Reading an antibody interface, mutation by mutation

The target is a DUF2922 domain-containing protein from a Clostridiales bacterium: METRLEMIFKTGAGRKFRLTLDNPRPDLDPSEIQAAMNLIISKNLFAVDGDVTEIDSAHIITTQTEPVEFI

The starting antibody Fv, with its heavy chain (HC) and light chain (LC) each numbered sequentially, is: VH: QVQLVQSGAEVKKPGASVKVSCKASGYTPTDYLINWVRQAPGQGLEWMGWILVSIGFPNYAQKVQGRVTMTADTSTSTAYMDLRSLRSDDTAVYYCARIREDGYDYILAVWGQGTTVTVSS VL: DIVMTQTPLSLSVTPGQPASISCKSSQSIVDSDGNTYLYWYLQKPGQPPQLLIYKVSYRYSGVPDRFSGSGSGTDFTLKISRVEAEDVGIYYCMQEYGSPSTFGQGTKVEIK

Backbone model:
């Protein structure tokens, strides 16, 4: 089972900007994610067209692979 | 007042790995961006990357991409920098530094004491 | 990466005399919010860097007013109106507009 944190932002150019973190901490609290996303905005840590201006959404994505057994 | 205390000096052979720790003490509820900066003997400052400590999100300098892993443990307020496949030109003092809020600004103002890493055969 | 170029690389100054250090960026470091993310650090012998000036011209808490910063666009200057013995060390400019943050080569200031 693999997990991924997806953080999605709006830009001043009317586009969305996505950052992905593989295998985030399992006890990650929504308030921690929000605080980190706000810091990314306020420090303007990524150079994108129109700058990263606000939070759009965030997702924890879990992927599982189950073996299919054959007789 | 916020202080950053780093782990002690390390002597390593080429090909080995080193893991430097950086523990924050004092009140720091919202400010968890830790930068790693190194300085080779007689040379200037070289940025290596940063980590958002709260969620463990790293961003690495291109020169060290693939050899460095930055991690964080929020329960101990400690950031780590693990540099692998060491070469003699990785000999340096390694600093952690964090942002501090000053009014409406975030400033890279708090630096650890430095960790000397020597890579020699 | 944004290249920060300092001149001179070395200064030898008589105590009480002024010093001036130039820093040039390879591209504009002015953000869309109008701020310019240019910083000056002093690294005294045997110590980690300490912040002197942030956002071109603002003195950090506890920094004496003999230190002043100026500049715009790509050209920036740190001035020390009267150099004192405690000002010896290596001065770095740094930009924090882009990622990665980058430093100038450093300017060594000595007393002669």
């Amino acid at each position: 089972m693999e997990t991924r944190l997806e953080m999605i932002f709006k830009t001043g150019a009317g586009r969305k900007f996505r950052l992905t973190l593989d295998n985030p901490r399992p006890d990650l609290d929504p308030s921690e994610i929000q605080a980190a996303m706000n810091l990314i905005i306020s420090k303007n840590l990524f150079a994108v067209d129109g700058d990263v201006t606000e939070i759009d959404s965030a997702h924890i994505i879990t992927t599982q692979t189950e073996p299919v057994e054959f007789i | 007042q916020v202080q950053l205390v780093q782990s002690g000096a390390e002597v390593k052979k080429p090909g080995a790995s080193v893991k430097v720790s950086c523990k924050a003490s004092g009140y720091t509820p919202t400010d968890y961006l830790i930068n790693w900066v190194r300085q080779a003997p007689g040379q200037g400052l070289e940025w290596m990357g940063w980590i958002l400590v709260s969620i463990g999100f790293p961003n690495y300098a291109q020169k060290v991409q693939g050899r460095v892993t930055m991690t964080a443990d929020t329960s101990t307020s400690t950031a780590y920098m693990d540099l692998r496949s060491l070469r003699s030109d990785d000999t340096a003092v390694y600093y952690c530094a964090r942002i501090r809020e000053d009014g409406y600004d975030y400033i890279l103002a708090v630096w650890g004491q430095g960790t000397t890493v020597t890579v020699s055969s | 990466d944004i290249v920060m170029t300092q001149t001179p690389l070395s200064l030898s100054v008589t105590p009480g005399q002024p010093a001036s250090i130039s820093c040039k960026s390879s591209q504009s470091i002015v953000d869309s919010d109008g701020n310019t993310y240019l910083y000056w650090y002093l690294q005294k012998p045997g110590q980690p860097p300490q912040l002197l000036i942030y956002k071109v011209s603002y003195r950090y808490s506890g920094v004496p007013d003999r230190f002043s910063g100026s500049g715009s666009g790509t050209d920036f200057t740190l001035k020390i109106s009267r150099v004192e013995a405690e000002d010896v060390g290596i001065y770095y400019c740094m930009q924090e507009y882009g990622s990665p943050s980058t430093f100038g080569q450093g300017t060594k200031v000595e007393i002669k």

Every structure and every effect on binding described here comes from a computational prediction, and none has been measured.

1. What happens when HC T30->I puts a larger, nonpolar side chain in CDR-H1? The modelled interface is about as good as before. HC T30 has no consistent partner, and isoleucine only grazes target E32, whose charged side chain has little to offer a hydrocarbon. The starting design remains the template, meaning the best design so far, on which each trial is built and against which it is judged.

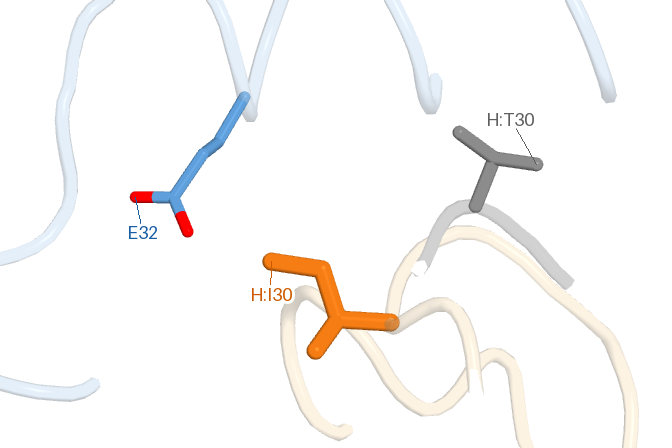
HC T30->I is shown beside target E32, with the old side chain in gray, the new one in orange and the target in blue. These views use one predicted model apiece and draw its polar contacts as dashes; the discussion ignores those that don't recur across predictions.

2. How does the binder respond to HC F57->S in CDR-H2 together with LC E96->S in CDR-L3? It is far less likely to bind, by the model. In the template, the HC F57 ring lies against target M7, L19, L21 and F46, while LC E96 has no regular contact. The mutant cannot be placed reliably on the target. Replacing a large ring with a small polar group at a hydrophobic patch is the likelier cause, although the pairing prevents a firm assignment.

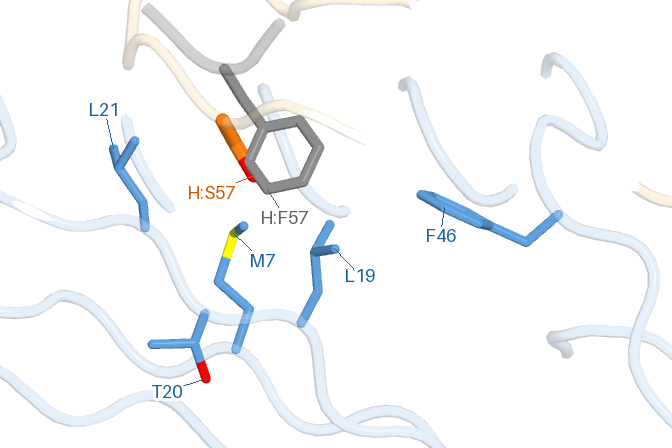
HC F57->S is shown with target M7, L19, T20, L21 and F46.

3. Does LC S99->I, in CDR-L3, make a difference? It is computed to be roughly neutral. Serine only brushes target L45, whereas isoleucine rests against target F46. The two nonpolar side chains suit each other, yet a plausible new contact need not improve the interface as a whole, and the template keeps serine.

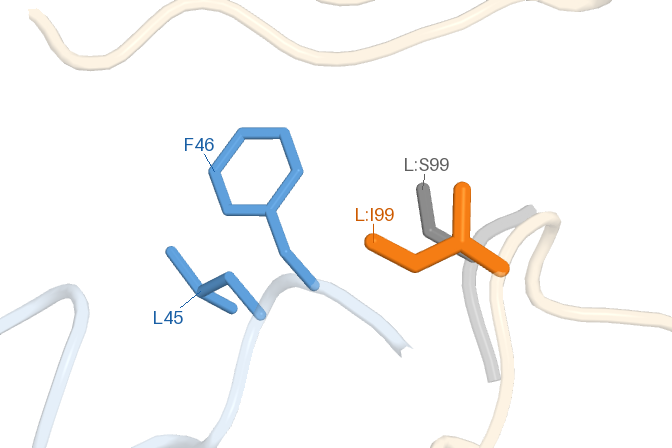
LC S99->I appears next to target L45 and F46.

4. What comes of combining HC S54->E and HC F57->M, both in CDR-H2? The modelled interface deteriorates. HC E54 keeps the backbone hydrogen bond to target R25 but brings a negative charge close to target E32. HC M57 still meets target L19, L21 and F46, and exchanges M7 for I40. Charge repulsion, the loss of a flat, rigid ring, or both could be responsible, and neither mutation is kept.

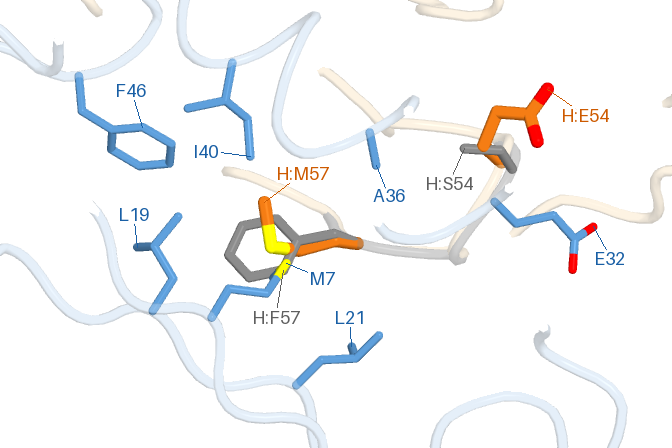
HC F57->M and HC S54->E are drawn with target M7, L19, L21, E32, A36, I40 and F46.

5. And if the same positions take HC S54->A and HC F57->Y? The predicted chance of binding stays about level, so the template stands. The hydrogen bond to target R25 survives, as expected of one made through the backbone. Tyrosine covers the same target residues as phenylalanine: M7, L19, L21 and F46. A small residue at HC 54 with an aromatic one at HC 57 seems to preserve what this surface needs.

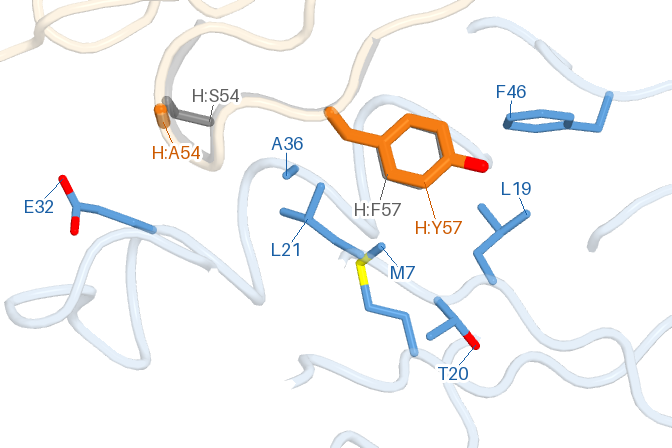
HC F57->Y and HC S54->A are drawn with target M7, L19, T20, L21, E32, A36 and F46.

6. What does shortening an acidic side chain with LC E96->D do? The computed effect is negligible. Neither version of this CDR-L3 residue holds a contact with the target, and the charge is conserved. Elsewhere, HC D31 settles against target A35, without an evident benefit. The mutation is set aside.

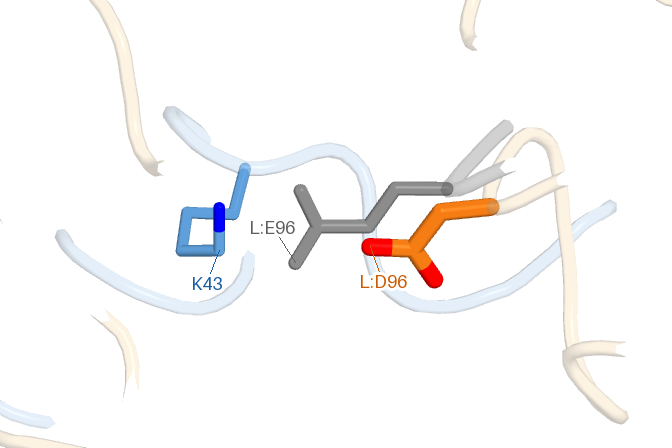
LC E96->D is shown with target K43.

7. How does HC I99->Y, which adds a ring to CDR-H3, fare? The modelled interface holds steady, and the template is unchanged. Isoleucine has no lasting contact, while tyrosine lies against target K43. A ring can cover the hydrocarbon stem of a lysine, but it supplies no opposite charge, which may be why the contact adds so little.

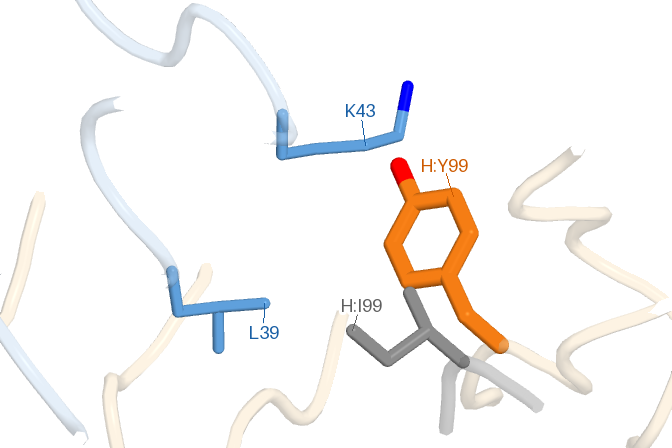
HC I99->Y appears with target L39 and K43.

8. What follows from HC W50->L in CDR-H2? The mutation is computed to be unfavorable and is dropped. Tryptophan spans L45 and F46 in a target loop, whereas leucine reaches only L45. HC L33 picks up contacts with target L39 and K43, but these apparently do not compensate. Hydrophobic character alone seems insufficient here, and the breadth of the indole ring probably matters.

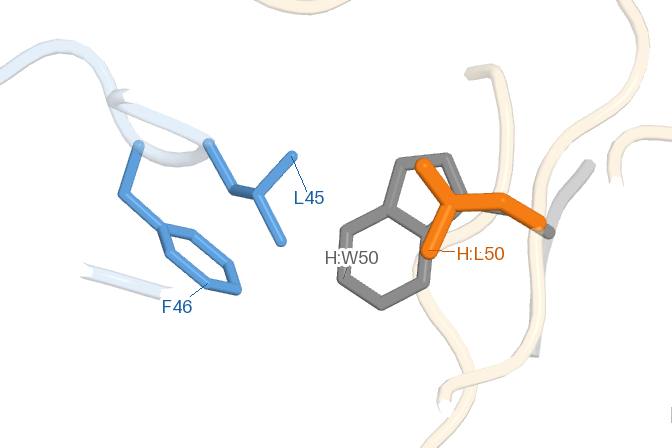
HC W50->L is shown beside target L45 and F46.

9. Does it matter if HC L33->F enlarges a side chain in CDR-H1? By the model, binding is about as likely as before. Leucine touches target L45, and phenylalanine keeps that contact while extending to target L39. There appears to be room for a ring but no reward for it, so leucine stays.

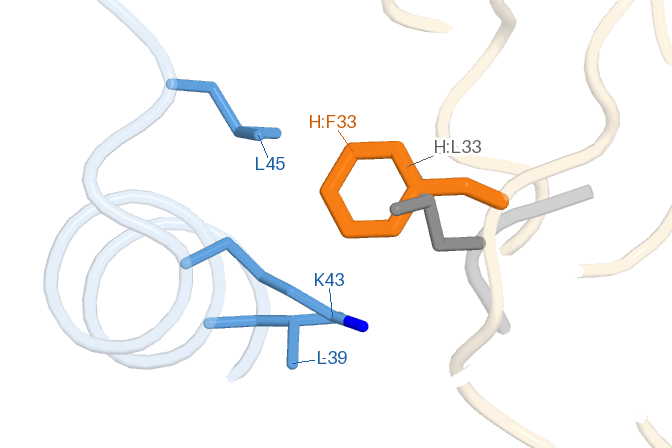
HC L33->F is drawn with target L39, K43 and L45.

10. What about HC L33->I together with HC W50->D? The modelled interface deteriorates sharply. In the template both residues touch target L45, and HC W50 also covers target F46. With the pair mutated, the model finds no dependable binding arrangement. A charged aspartate facing these nonpolar residues is the natural suspect, particularly as leucine already falls short there, but the altered branching at HC 33 may contribute.

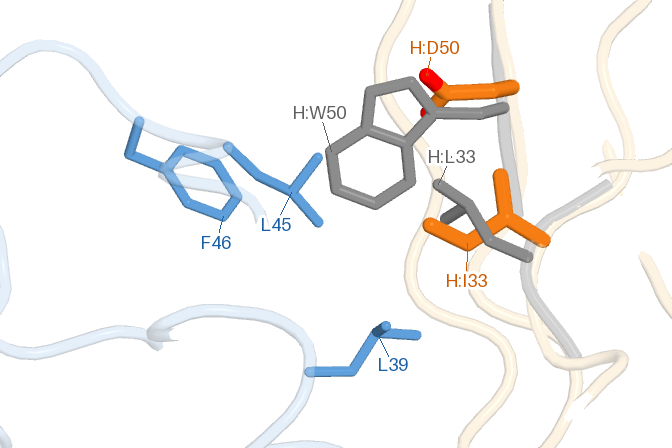
HC L33->I and HC W50->D are shown with target L39, L45 and F46.

11. What is the effect of trimming one carbon from CDR-H2 with HC I55->V? The design is less likely to bind, by the model. Isoleucine nestles among target M7, L28 and A36. Valine retains target L28 and A36, loses M7, and meets L5 and I33 instead. The new neighbors do not make up the difference, which suggests that isoleucine fills this hydrophobic site more snugly. It stays in the template.

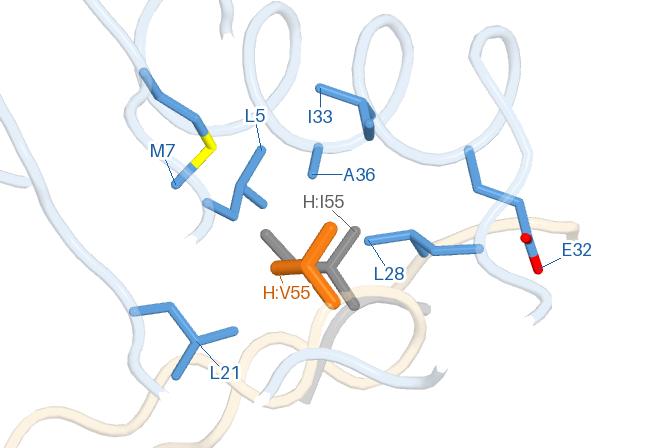
HC I55->V is shown among target L5, M7, L21, L28, E32, I33 and A36.

12. How does HC Y106->H, in CDR-H3, turn out? It is computed to make little difference and is not adopted. Tyrosine leans on target K43, while the smaller, more polar histidine has no persistent contact. Since that interaction disappears at no clear cost, it probably contributes little.

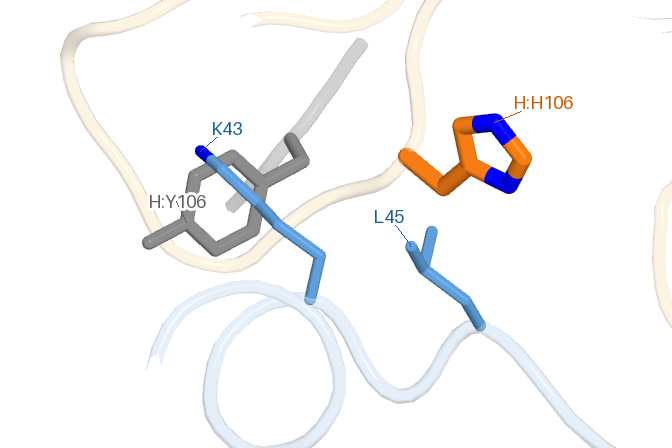
HC Y106->H appears with target K43 and L45.

13. What happens when HC I55->Y is paired with LC S32->H in CDR-L1? The combination is computed to be strongly unfavorable. In the template, HC I55 sits among target M7, L28 and A36, and LC S32 forms a hydrogen bond with target D51. The mutant's placement is too uncertain for its contacts to be read. Either larger side chain could crowd its site, and this trial alone cannot separate them.

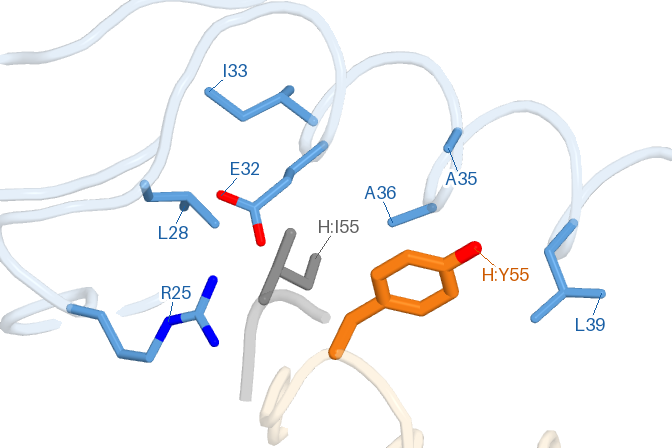
HC I55->Y is drawn with target R25, L28, E32, I33, A35, A36 and L39.

14. What does HC G103->D, which adds an acid to CDR-H3, bring about? The modelled interface improves, and this design becomes the template. Glycine has no stable contact, whereas aspartate lightly touches target S42 and K43. Meanwhile, HC Y106 loses its contact with target K43. Such faint interactions do not fully explain the gain, though attraction to the lysine or a less flexible loop might contribute.

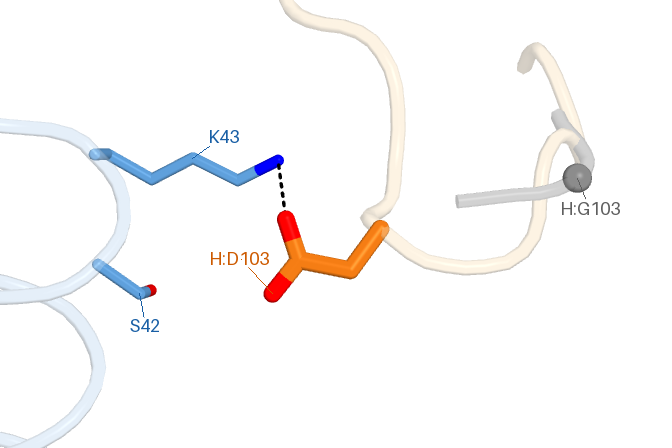
HC G103->D is shown near target S42 and K43.

15. And another acid in the same loop, through HC I99->D? The design is more likely to bind, by the model, and takes over as the template. Where isoleucine has no partner, aspartate forms a salt bridge with target K43. The gain comes despite the loss of a hydrogen bond between LC D31 and target N44. Tyrosine reaches the same lysine in trial 7 without benefit, albeit on the earlier template, so complementary charge is probably what counts.

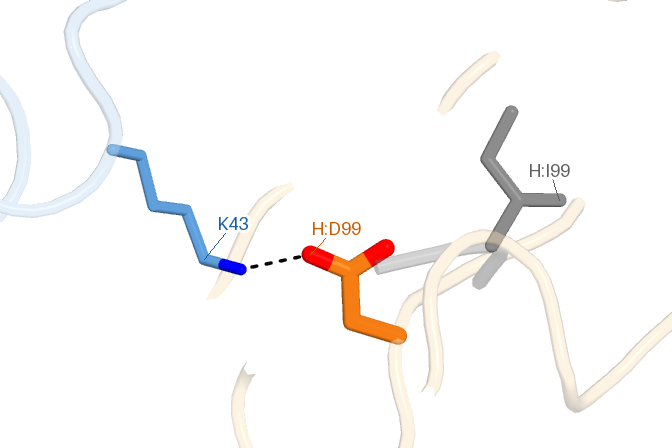
HC I99->D is shown with target K43.

16. How does HC I55->Y behave on its own? It is computed to be highly unfavorable. Isoleucine's fit against target M7, L28 and A36 gives way to a complex that the model cannot settle. This mutation could therefore account for trial 13 without any contribution from LC S32->H. With valine apparently too small and tyrosine too bulky or polar, the site seems selective for shape, and the template keeps isoleucine.

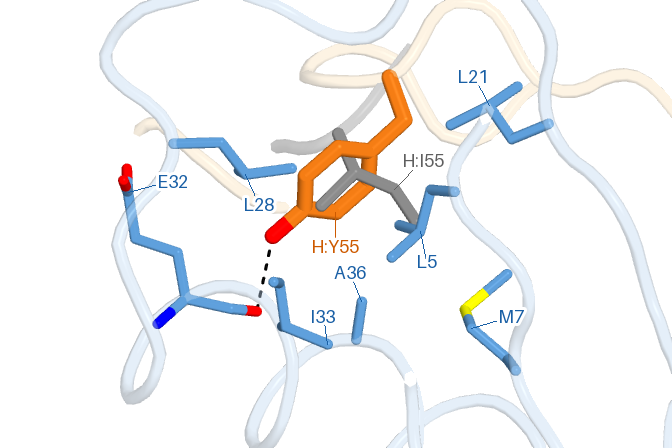
HC I55->Y is shown among target L5, M7, L21, L28, E32, I33 and A36.

17. What results from HC D31->A in CDR-H1 along with HC Y104->Q in CDR-H3? The pair is computed to be favorable, and both enter the template. HC D31 only skims A35, A36 and L39 on the target helix, while alanine sits against A35 and L39. HC Y104 contacts target L39 and K43, and glutamine gives up both. Elsewhere, HC T30 now meets target E32 and A35, and HC I55 adds target I33. Removing a charge may let the binder settle closer to the nonpolar face of the helix, though the credit belongs to the pair.

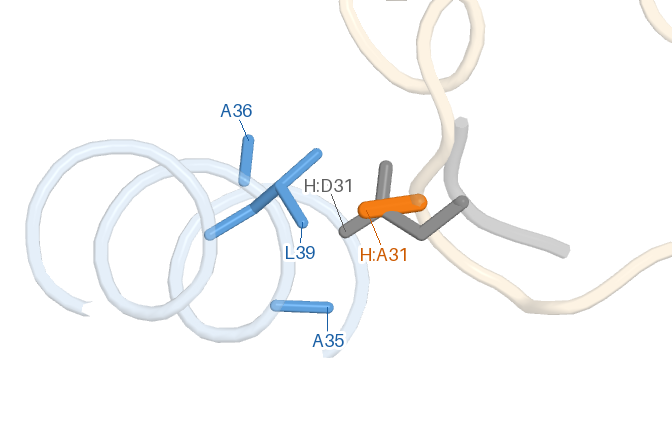
HC D31->A is drawn with target A35, A36 and L39.

18. What if HC Q104->Y restores the tyrosine while LC Y58->N alters CDR-L2? The modelled interface is essentially on a par with the template, which is retained. Unlike glutamine, HC Y104 lies against target S42 and K43 and forms hydrogen bonds to their backbone. LC 58 has no steady partner in either form, and LC S99 loses a hydrogen bond to the backbone of target L45. The result hints that HC A31 matters more than HC Q104 in trial 17, although the LC mutation clouds the comparison.

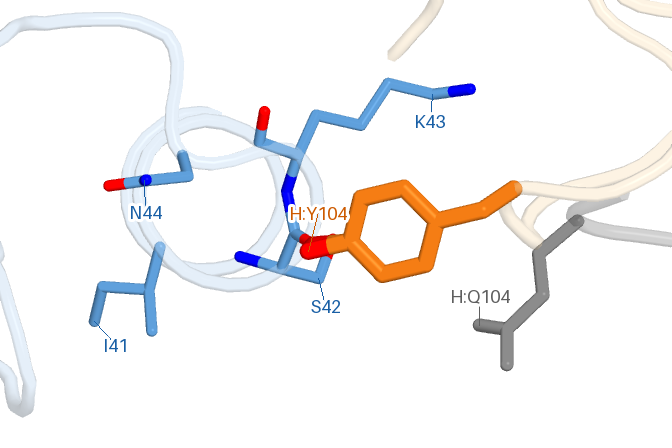
HC Q104->Y appears with target I41, S42, K43 and N44.

The best design overall carries HC D31->A, I99->D, G103->D and Y104->Q, and by the model it is far more likely to bind than the start. Its sequence is: VH: QVQLVQSGAEVKKPGASVKVSCKASGYTPTAYLINWVRQAPGQGLEWMGWILVSIGFPNYAQKVQGRVTMTADTSTSTAYMDLRSLRSDDTAVYYCARDREDDQDYILAVWGQGTTVTVSS VL: DIVMTQTPLSLSVTPGQPASISCKSSQSIVDSDGNTYLYWYLQKPGQPPQLLIYKVSYRYSGVPDRFSGSGSGTDFTLKISRVEAEDVGIYYCMQEYGSPSTFGQGTKVEIK

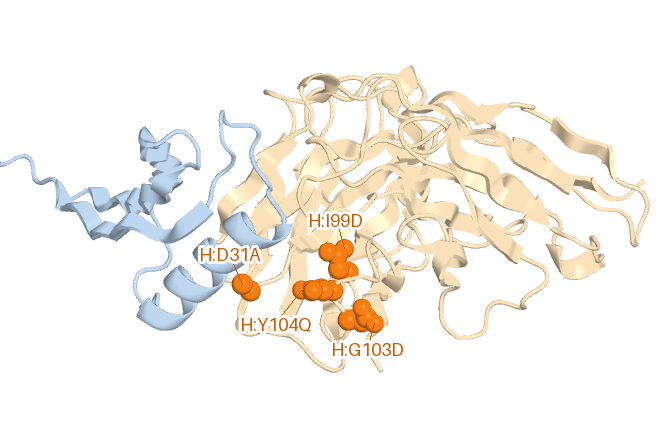
The whole final complex is shown with the target in pale blue, the binder in pale orange and the side chains that differ from the start as orange spheres.

Against this target, the predictions favor a hydrophobic core built from CDR-H2. It has a broad aromatic at HC 50 over target L45 and F46, isoleucine at HC 55 among target M7, L28, I33 and A36, and phenylalanine or tyrosine at HC 57 against target M7, L19, L21 and F46. HC L52, which is never varied, covers target A36, L39 and I40, and a small residue at HC 54 makes a backbone hydrogen bond to target R25.

Around that core, the predictions favor aspartates at HC 99 and HC 103 near target K43, leucine or phenylalanine at HC 33, and probably a small, uncharged residue at HC 31 facing the target helix. They argue against shrinking HC W50 or resizing HC I55. On the evidence of paired mutations, they also disfavor losing the ring at HC 57 or placing an acid at HC 50 or HC 54. Extra nonpolar bulk around the edges brings no clear predicted gain, so a close fit in the core and matching charge beside it appear to count for more than simply touching more of the target.